Side-chain replacements in a minibinder against ribosomal protein L29

The target, bacterial 50S ribosomal protein L29: MKKYTQEELAGAIRAISSLASKCEKVRKKFAAGTSQHTLLKNRVRALRISLALLKNEKAKSCETGDS

The starting binder, 81 residues long: SPPEEIIEATVSVIESVLSGKKAEELKKRHRENAEKVIKKYDEEDAEAILGSQAFAIGVAAAEGSPDEVERPINELSEIAN

Predicted structure:
Amino acid sequence: MKKYTQEELAGAIRAISSLASKCEKVRKKFAAGTSQHTLLKNRVRALRISLALLKNEKAKSCETGDS
Amino acid sequence: SPPEEIIEATVSVIESVLSGKKAEELKKRHRENAEKVIKKYDEEDAEAILGSQAFAIGVAAAEGSPDEVERPINELSEIAN
């Protein structure tokens, strides 16, 4: 797994969080049952899982630092 | 503009994992579908749609399987049409 800086992780967290919120708004504009709604629903879920993993990685890197 | 910036970032990701004729085909396909999205949806919705596709393409590229970027590129056509 690649090692990322705190700044890189923070930027990724901001970008993924923003994208998930915007994607959820668009999802709600499509009718349930359409392929567009299902695709965006799955995208929002994937983005939120990724966001949680990024936050854990950032906290883990910060917690283990000695300085 | 945010949607156009997202298109160029996505094209760069495709170039990072593919080369030659296949890369040119997928970049062209993505640009054509992305332009349709920009014309069909307002700027905020286009940004969200294109951003979600850039995410999917980036994940596929990061997993080290270049052929897997083709699937999310083709999925954009479902939204564009």

The site is mostly helical. It combines nonpolar target residues, including I16, L19, V26, F30, L39 and L47, with the positively charged K22, K25, K29 and R43. The starting binder meets it mainly through helix 3, with further contacts from helix 4 and the loop residue Y41.

All structures and binding effects here are computed, and none is measured. Each design makes its replacements in the running best, which at first is the starting binder.

1. Would S52->D leave the binder holding the target any differently from the running best? Yes, it is predicted to bind more weakly. S52, in helix 3, rests against target R43, and the aspartate variant cannot be placed reliably. An acid beside arginine looks attractive, but nonpolar target residues lie close by, and burying a charge among them may cost more than the pairing returns.

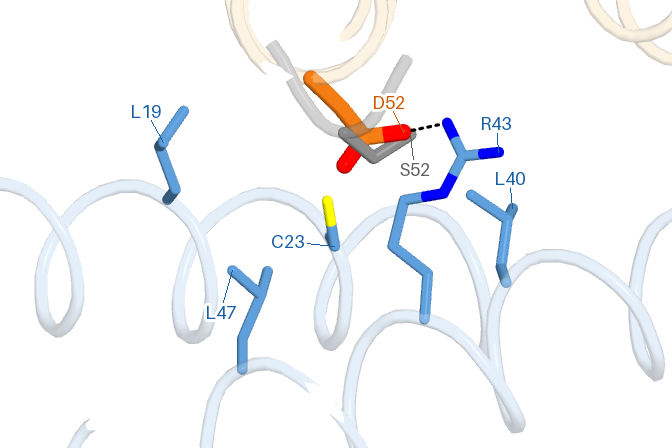
S52->D is shown with the old side chain in gray, the new one in orange, and target L19, C23, L40, R43 and L47 in blue. Here and below, any dashes link polar atoms that lie close in one sampled model; the text counts only contacts that most of the models share.

2. Is the effect of I49->R on affinity enhancing, neutral or detrimental? The predicted effect is detrimental. I49, in helix 3, makes a nonpolar contact with target V26. The arginine's position is uncertain, but a long, charged side chain is probably a poor partner for that valine.

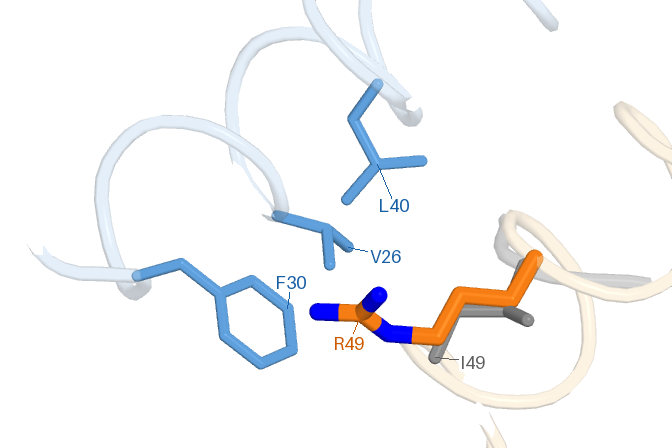
I49->R is overlaid on the earlier design's pose, beside target V26, F30 and L40.

3. Does the G51->W/F55->M variant bind more tightly than the running best? No, modelled binding is essentially unchanged. In helix 3, tryptophan lies against target L19, which glycine only grazes. Methionine keeps the contacts of F55 with target I16 and L47 but drops A46 and S50. Binder D45 also stops packing against target K29, and binder E47 loses its salt bridge to target K22. Gains and losses may cancel, and neither replacement is kept.

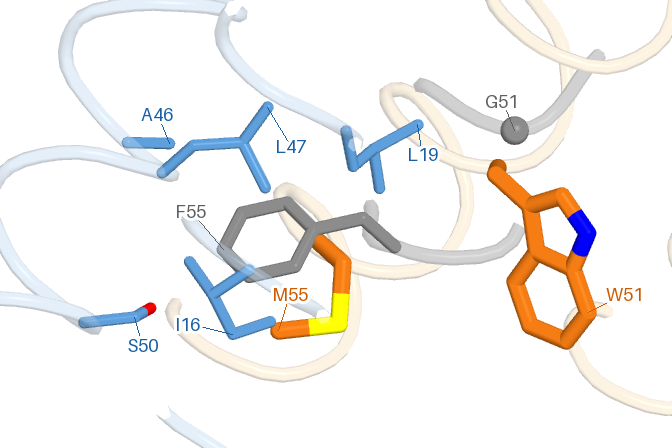
G51->W/F55->M is shown with target I16, L19, A46, L47 and S50.

4. Would you expect G51->H to help the binder engage the target? No, predicted engagement seems unaffected. G51 hardly reaches target L19, and the histidine variant has no dependable pose to show whether the ring adds a contact. Glycine stays in the running best.

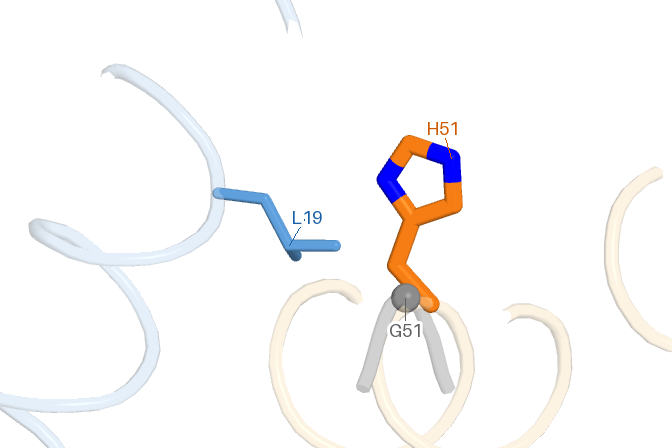
G51->H is shown beside target L19.

5. True or false: the P72->F/E75->L variant binds less tightly than the running best? True, according to the prediction. In helix 4, P72 just brushes target R43, while E75 forms a salt bridge with it and lies against target L39. The new contacts are uncertain. Leucine cannot form that bridge, a plausible cost, though the effect of replacing proline cannot be separated out.

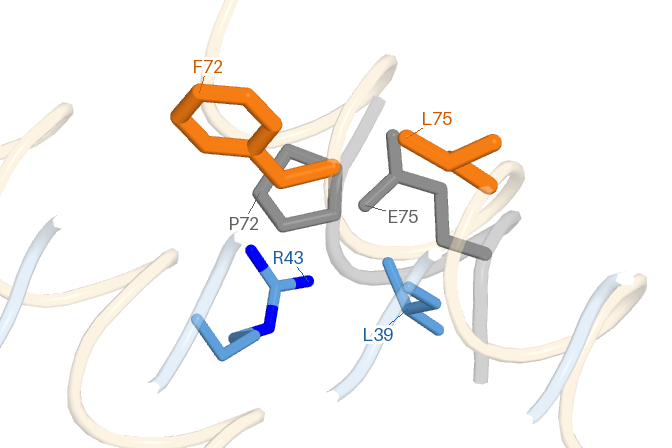
P72->F/E75->L is overlaid on the earlier design's pose, beside target L39 and R43.

6. Would V13->I/L26->M make the binder worse or better at binding? Neither, as computed. V13 in helix 1 and L26 in helix 2 have no lasting contact with the target, and the variant's placement is unclear. Both replacements preserve nonpolar character away from the interface, which may be why they matter little. Neither is carried forward.

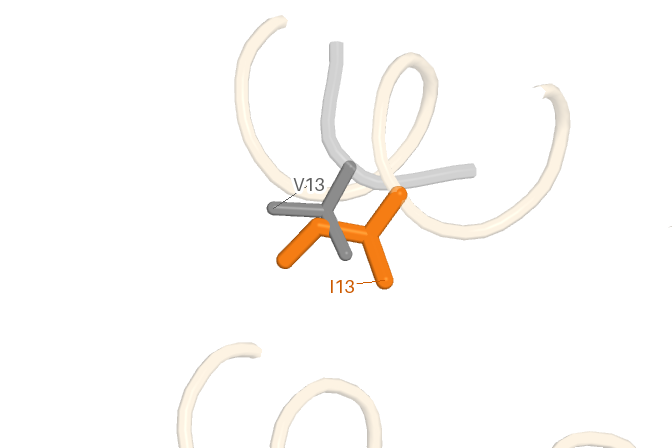
V13->I is shown, with no target residue near enough to draw.

7. Would D45->V/A48->S change how the binder holds the target? Yes, the predicted hold is weaker. In helix 3, D45 touches target V26 and forms a salt bridge with target K29, while A48 sits against target K22. No trustworthy pose emerges for the variant. Valine removes a complementary charge and serine makes a small nonpolar contact polar, so either could be responsible.

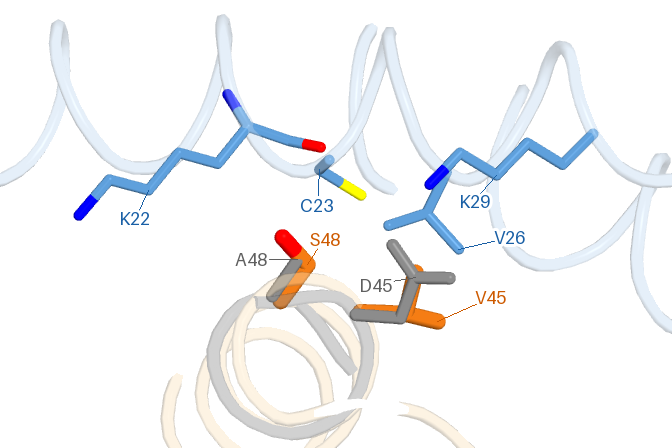
D45->V/A48->S is overlaid on the earlier design's pose, beside target K22, C23, V26 and K29.

8. How would you classify E44->N/S52->T for affinity: enhancing, neutral or detrimental? It is computed to be detrimental. In helix 3, E44 forms a salt bridge with target K25, and S52 meets target R43. The variant's contacts are unresolved. Asparagine gives up the charge, and threonine's extra methyl group may crowd its neighbors, but the pair does not reveal which matters.

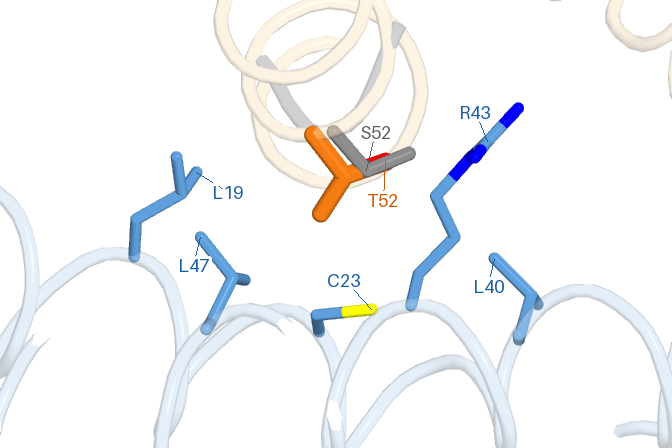
S52->T is shown with target L19, C23, L40, R43 and L47.

9. Does the N33->L variant bind the target more tightly than the running best? Yes, it is predicted to, and it becomes the running best. Position 33, in helix 2, has no steady target contact with either side chain. Elsewhere, binder S52 gains a hydrogen bond to target R43, and binder I79 gains contact with target F30. The effect seems indirect, perhaps arising from how the binder's own helices settle together.

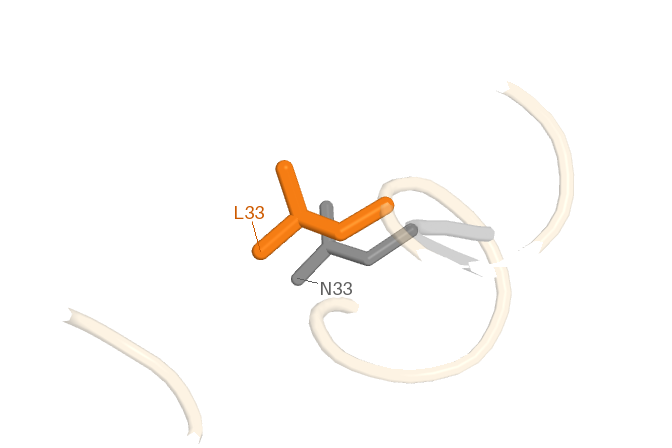
N33->L is shown, with no target residue close enough to include.

10. Would you expect Q53->D/E75->R to help engagement? No, it is predicted to hinder it severely. Binder Q53, in helix 3, hydrogen-bonds to target R43, and binder E75 pairs with the same arginine while touching target L39. The variant cannot be positioned with confidence. Arginine at 75 could repel target R43, and the shorter aspartate may not reach where glutamine does.

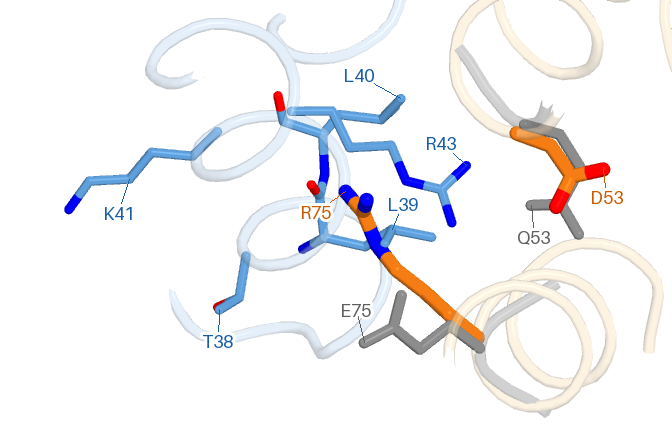
Q53->D/E75->R is overlaid on the earlier design's pose, beside target T38, L39, L40, K41 and R43.

11. True or false: F55->M/P72->G loosens binding relative to the running best? True, modelled binding is less tight. Here binder F55 lies against target A46 and L47, and binder P72 only skims target R43. Where the new residues sit is uncertain. Losing the ring may reduce packing, and glycine may make helix 4 more flexible, but neither cause is isolated.

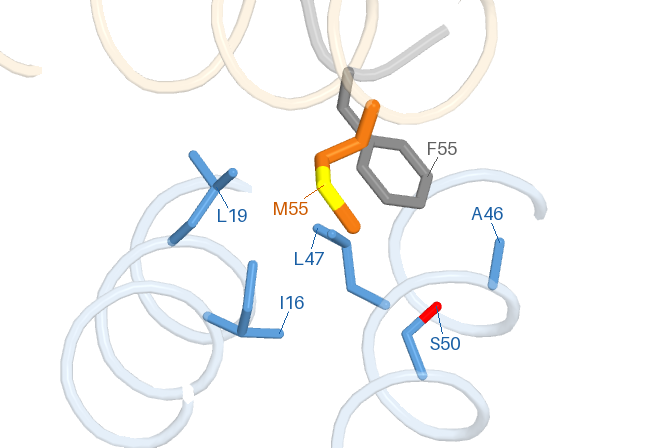
F55->M is shown with target I16, L19, A46, L47 and S50.

12. Would Q53->H make binding worse or better? Far better, by prediction, and this design becomes the running best. Histidine keeps glutamine's hydrogen bond to target R43 and adds packing against target L39 and R43. A flat ring with polar nitrogens seems well suited to a spot where leucine meets arginine. The gain comes even though binder S52 loses its hydrogen bond to target R43 and binder A48 loses contact with target C23.

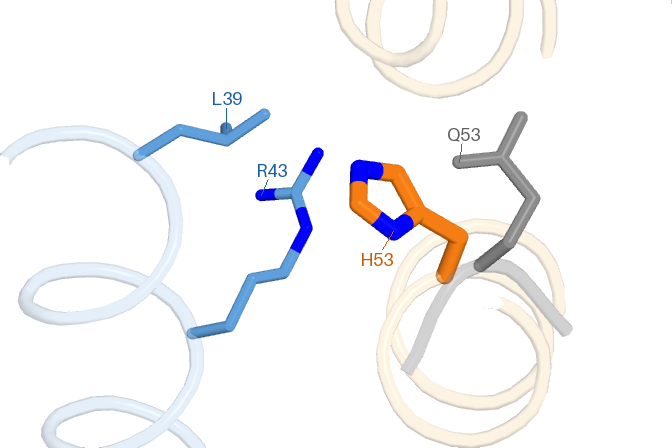
Q53->H is shown with target L39 and R43.

13. Would F55->I leave the binder binding any differently from the running best? Yes, it is expected to bind far more weakly. Binder F55 now contacts target I16, L47 and S50, whereas isoleucine reaches only I16 and L47. Nonpolar character alone seems insufficient, and a short, branched side chain probably covers this patch less well than a broad ring.

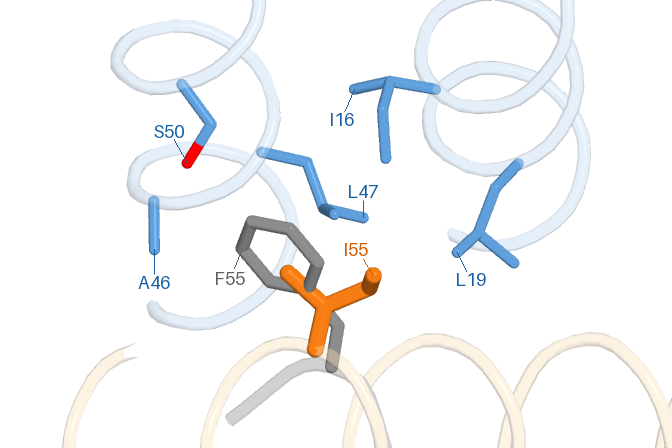
F55->I is shown with target I16, L19, A46, L47 and S50.

14. Is G51->A/I79->M enhancing, neutral or detrimental to affinity? It is predicted to be enhancing, and both replacements join the running best. Alanine settles against target L19, which glycine scarcely meets, and it generally favors a helix. In helix 4, methionine touches the same target residues as isoleucine (F30, Q36, L39 and L40), though its flexible chain may fit them better. Either replacement, or both, could supply the gain.

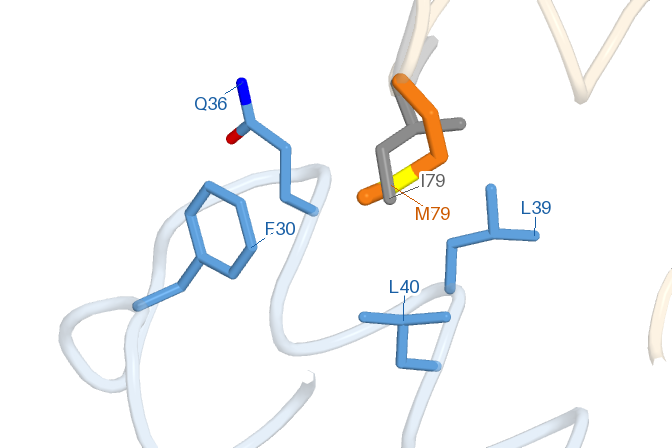
I79->M is shown with target F30, Q36, L39 and L40.

15. Does the A56->V/M79->I variant bind more tightly than the running best? No, computed binding is far weaker. Valine, in helix 3, meets target R43 as alanine does, and position 79 keeps target F30, Q36, L39 and L40, so the contacts do not explain the drop. Valine may crowd the arginine, and restoring isoleucine may give up a better fit.

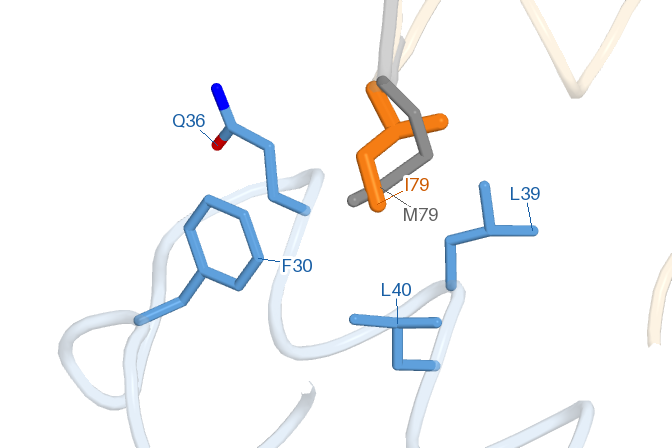
M79->I is shown with target F30, Q36, L39 and L40.

16. Should I49->V help the binder engage the target? No, it is predicted to hinder engagement greatly. Isoleucine rests firmly on target V26, while valine, one carbon smaller, hardly reaches it. Binder E78 gains a backbone hydrogen bond to target Q36, but this apparently cannot make up for the lost packing.

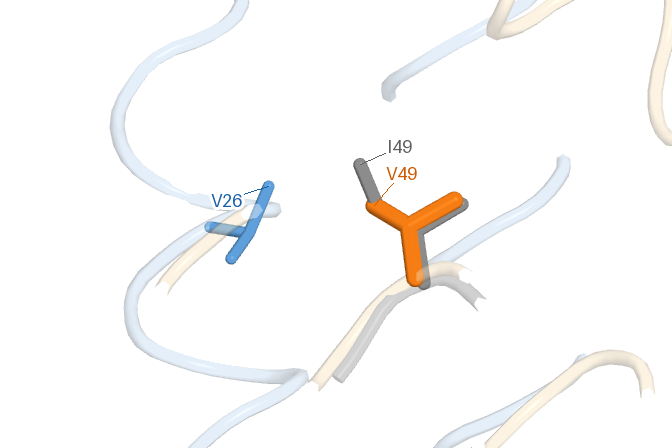
I49->V is shown beside target V26.

17. True or false: the E78->W variant binds less tightly than the running best? False, predicted binding is roughly equal. E78, in helix 4, hydrogen-bonds to target S35 and touches target L39. Tryptophan lies against both and makes a backbone hydrogen bond to target Q36 instead. The exchange appears even, and glutamate stays.

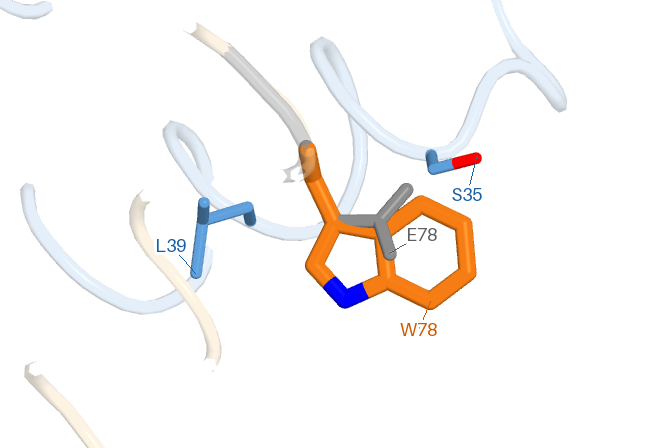
E78->W is shown with target S35 and L39.

18. Would A48->F make the binder worse or better at holding the target? Far worse, as modelled. Phenylalanine keeps alanine's contact with target K22 and adds target V26, while binder D45 gains packing against target K29. However, binder H53 loses both its hydrogen bond and its packing with target R43. The bulky ring may shift helix 3, gaining local contact at the expense of a more valuable one.

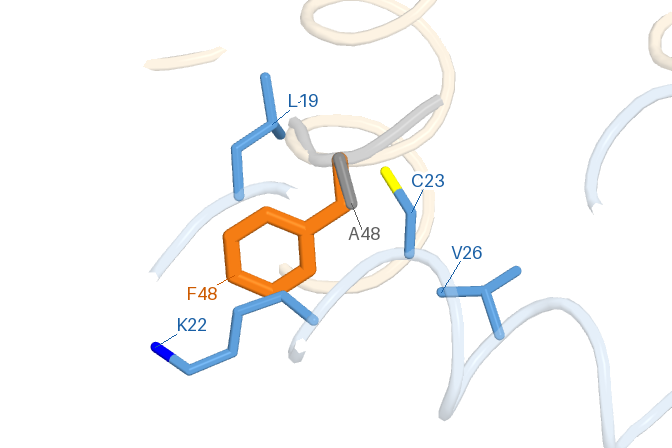
A48->F is shown with target L19, K22, C23 and V26.

The overall best is design 14, which carries N33->L/G51->A/Q53->H/I79->M and is predicted to bind far better than the starting binder.

Its sequence is: SPPEEIIEATVSVIESVLSGKKAEELKKRHRELAEKVIKKYDEEDAEAILASHAFAIGVAAAEGSPDEVERPINELSEMAN

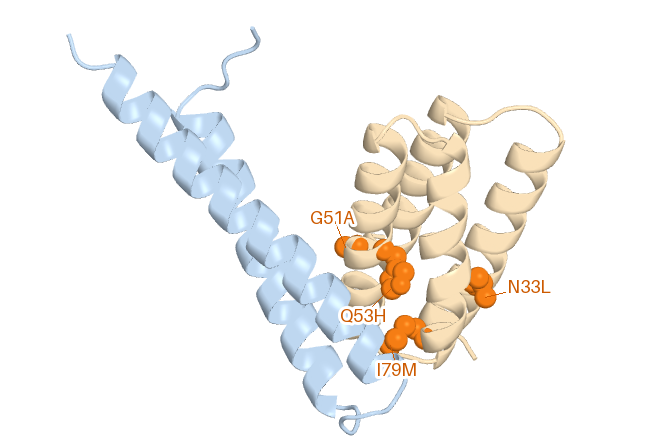
The whole final complex is shown with the target in pale blue, the binder in pale orange, and side chains that differ from the start as orange spheres.

The predictions favor a binder that surrounds target R43 and covers the nonpolar surface nearby. Histidine at binder position 53 gives the clearest gain, hydrogen-bonding to that arginine while packing against it and target L39. Binder E75 supplies the opposite charge, and the small binder residues S52 and A56 fit alongside.

For the nonpolar surface, the favored binder has isoleucine at 49 to reach target V26, phenylalanine at 55 across target I16 and L47, and methionine at 79 against target F30, L39 and L40, the last favored together with alanine at 51. It keeps a small residue at 48, an acid at 45 facing target K29, and leucine at 33, away from the interface. Binder positions 51 and 78 accept larger rings without a predicted gain.

The predictions argue against valine or arginine at binder position 49, aspartate at 52, isoleucine at 55 and phenylalanine at 48. Less certainly, because these replacements come in pairs, they also discourage removing the acids at 44, 45 and 75 or placing branched side chains at 52 and 56.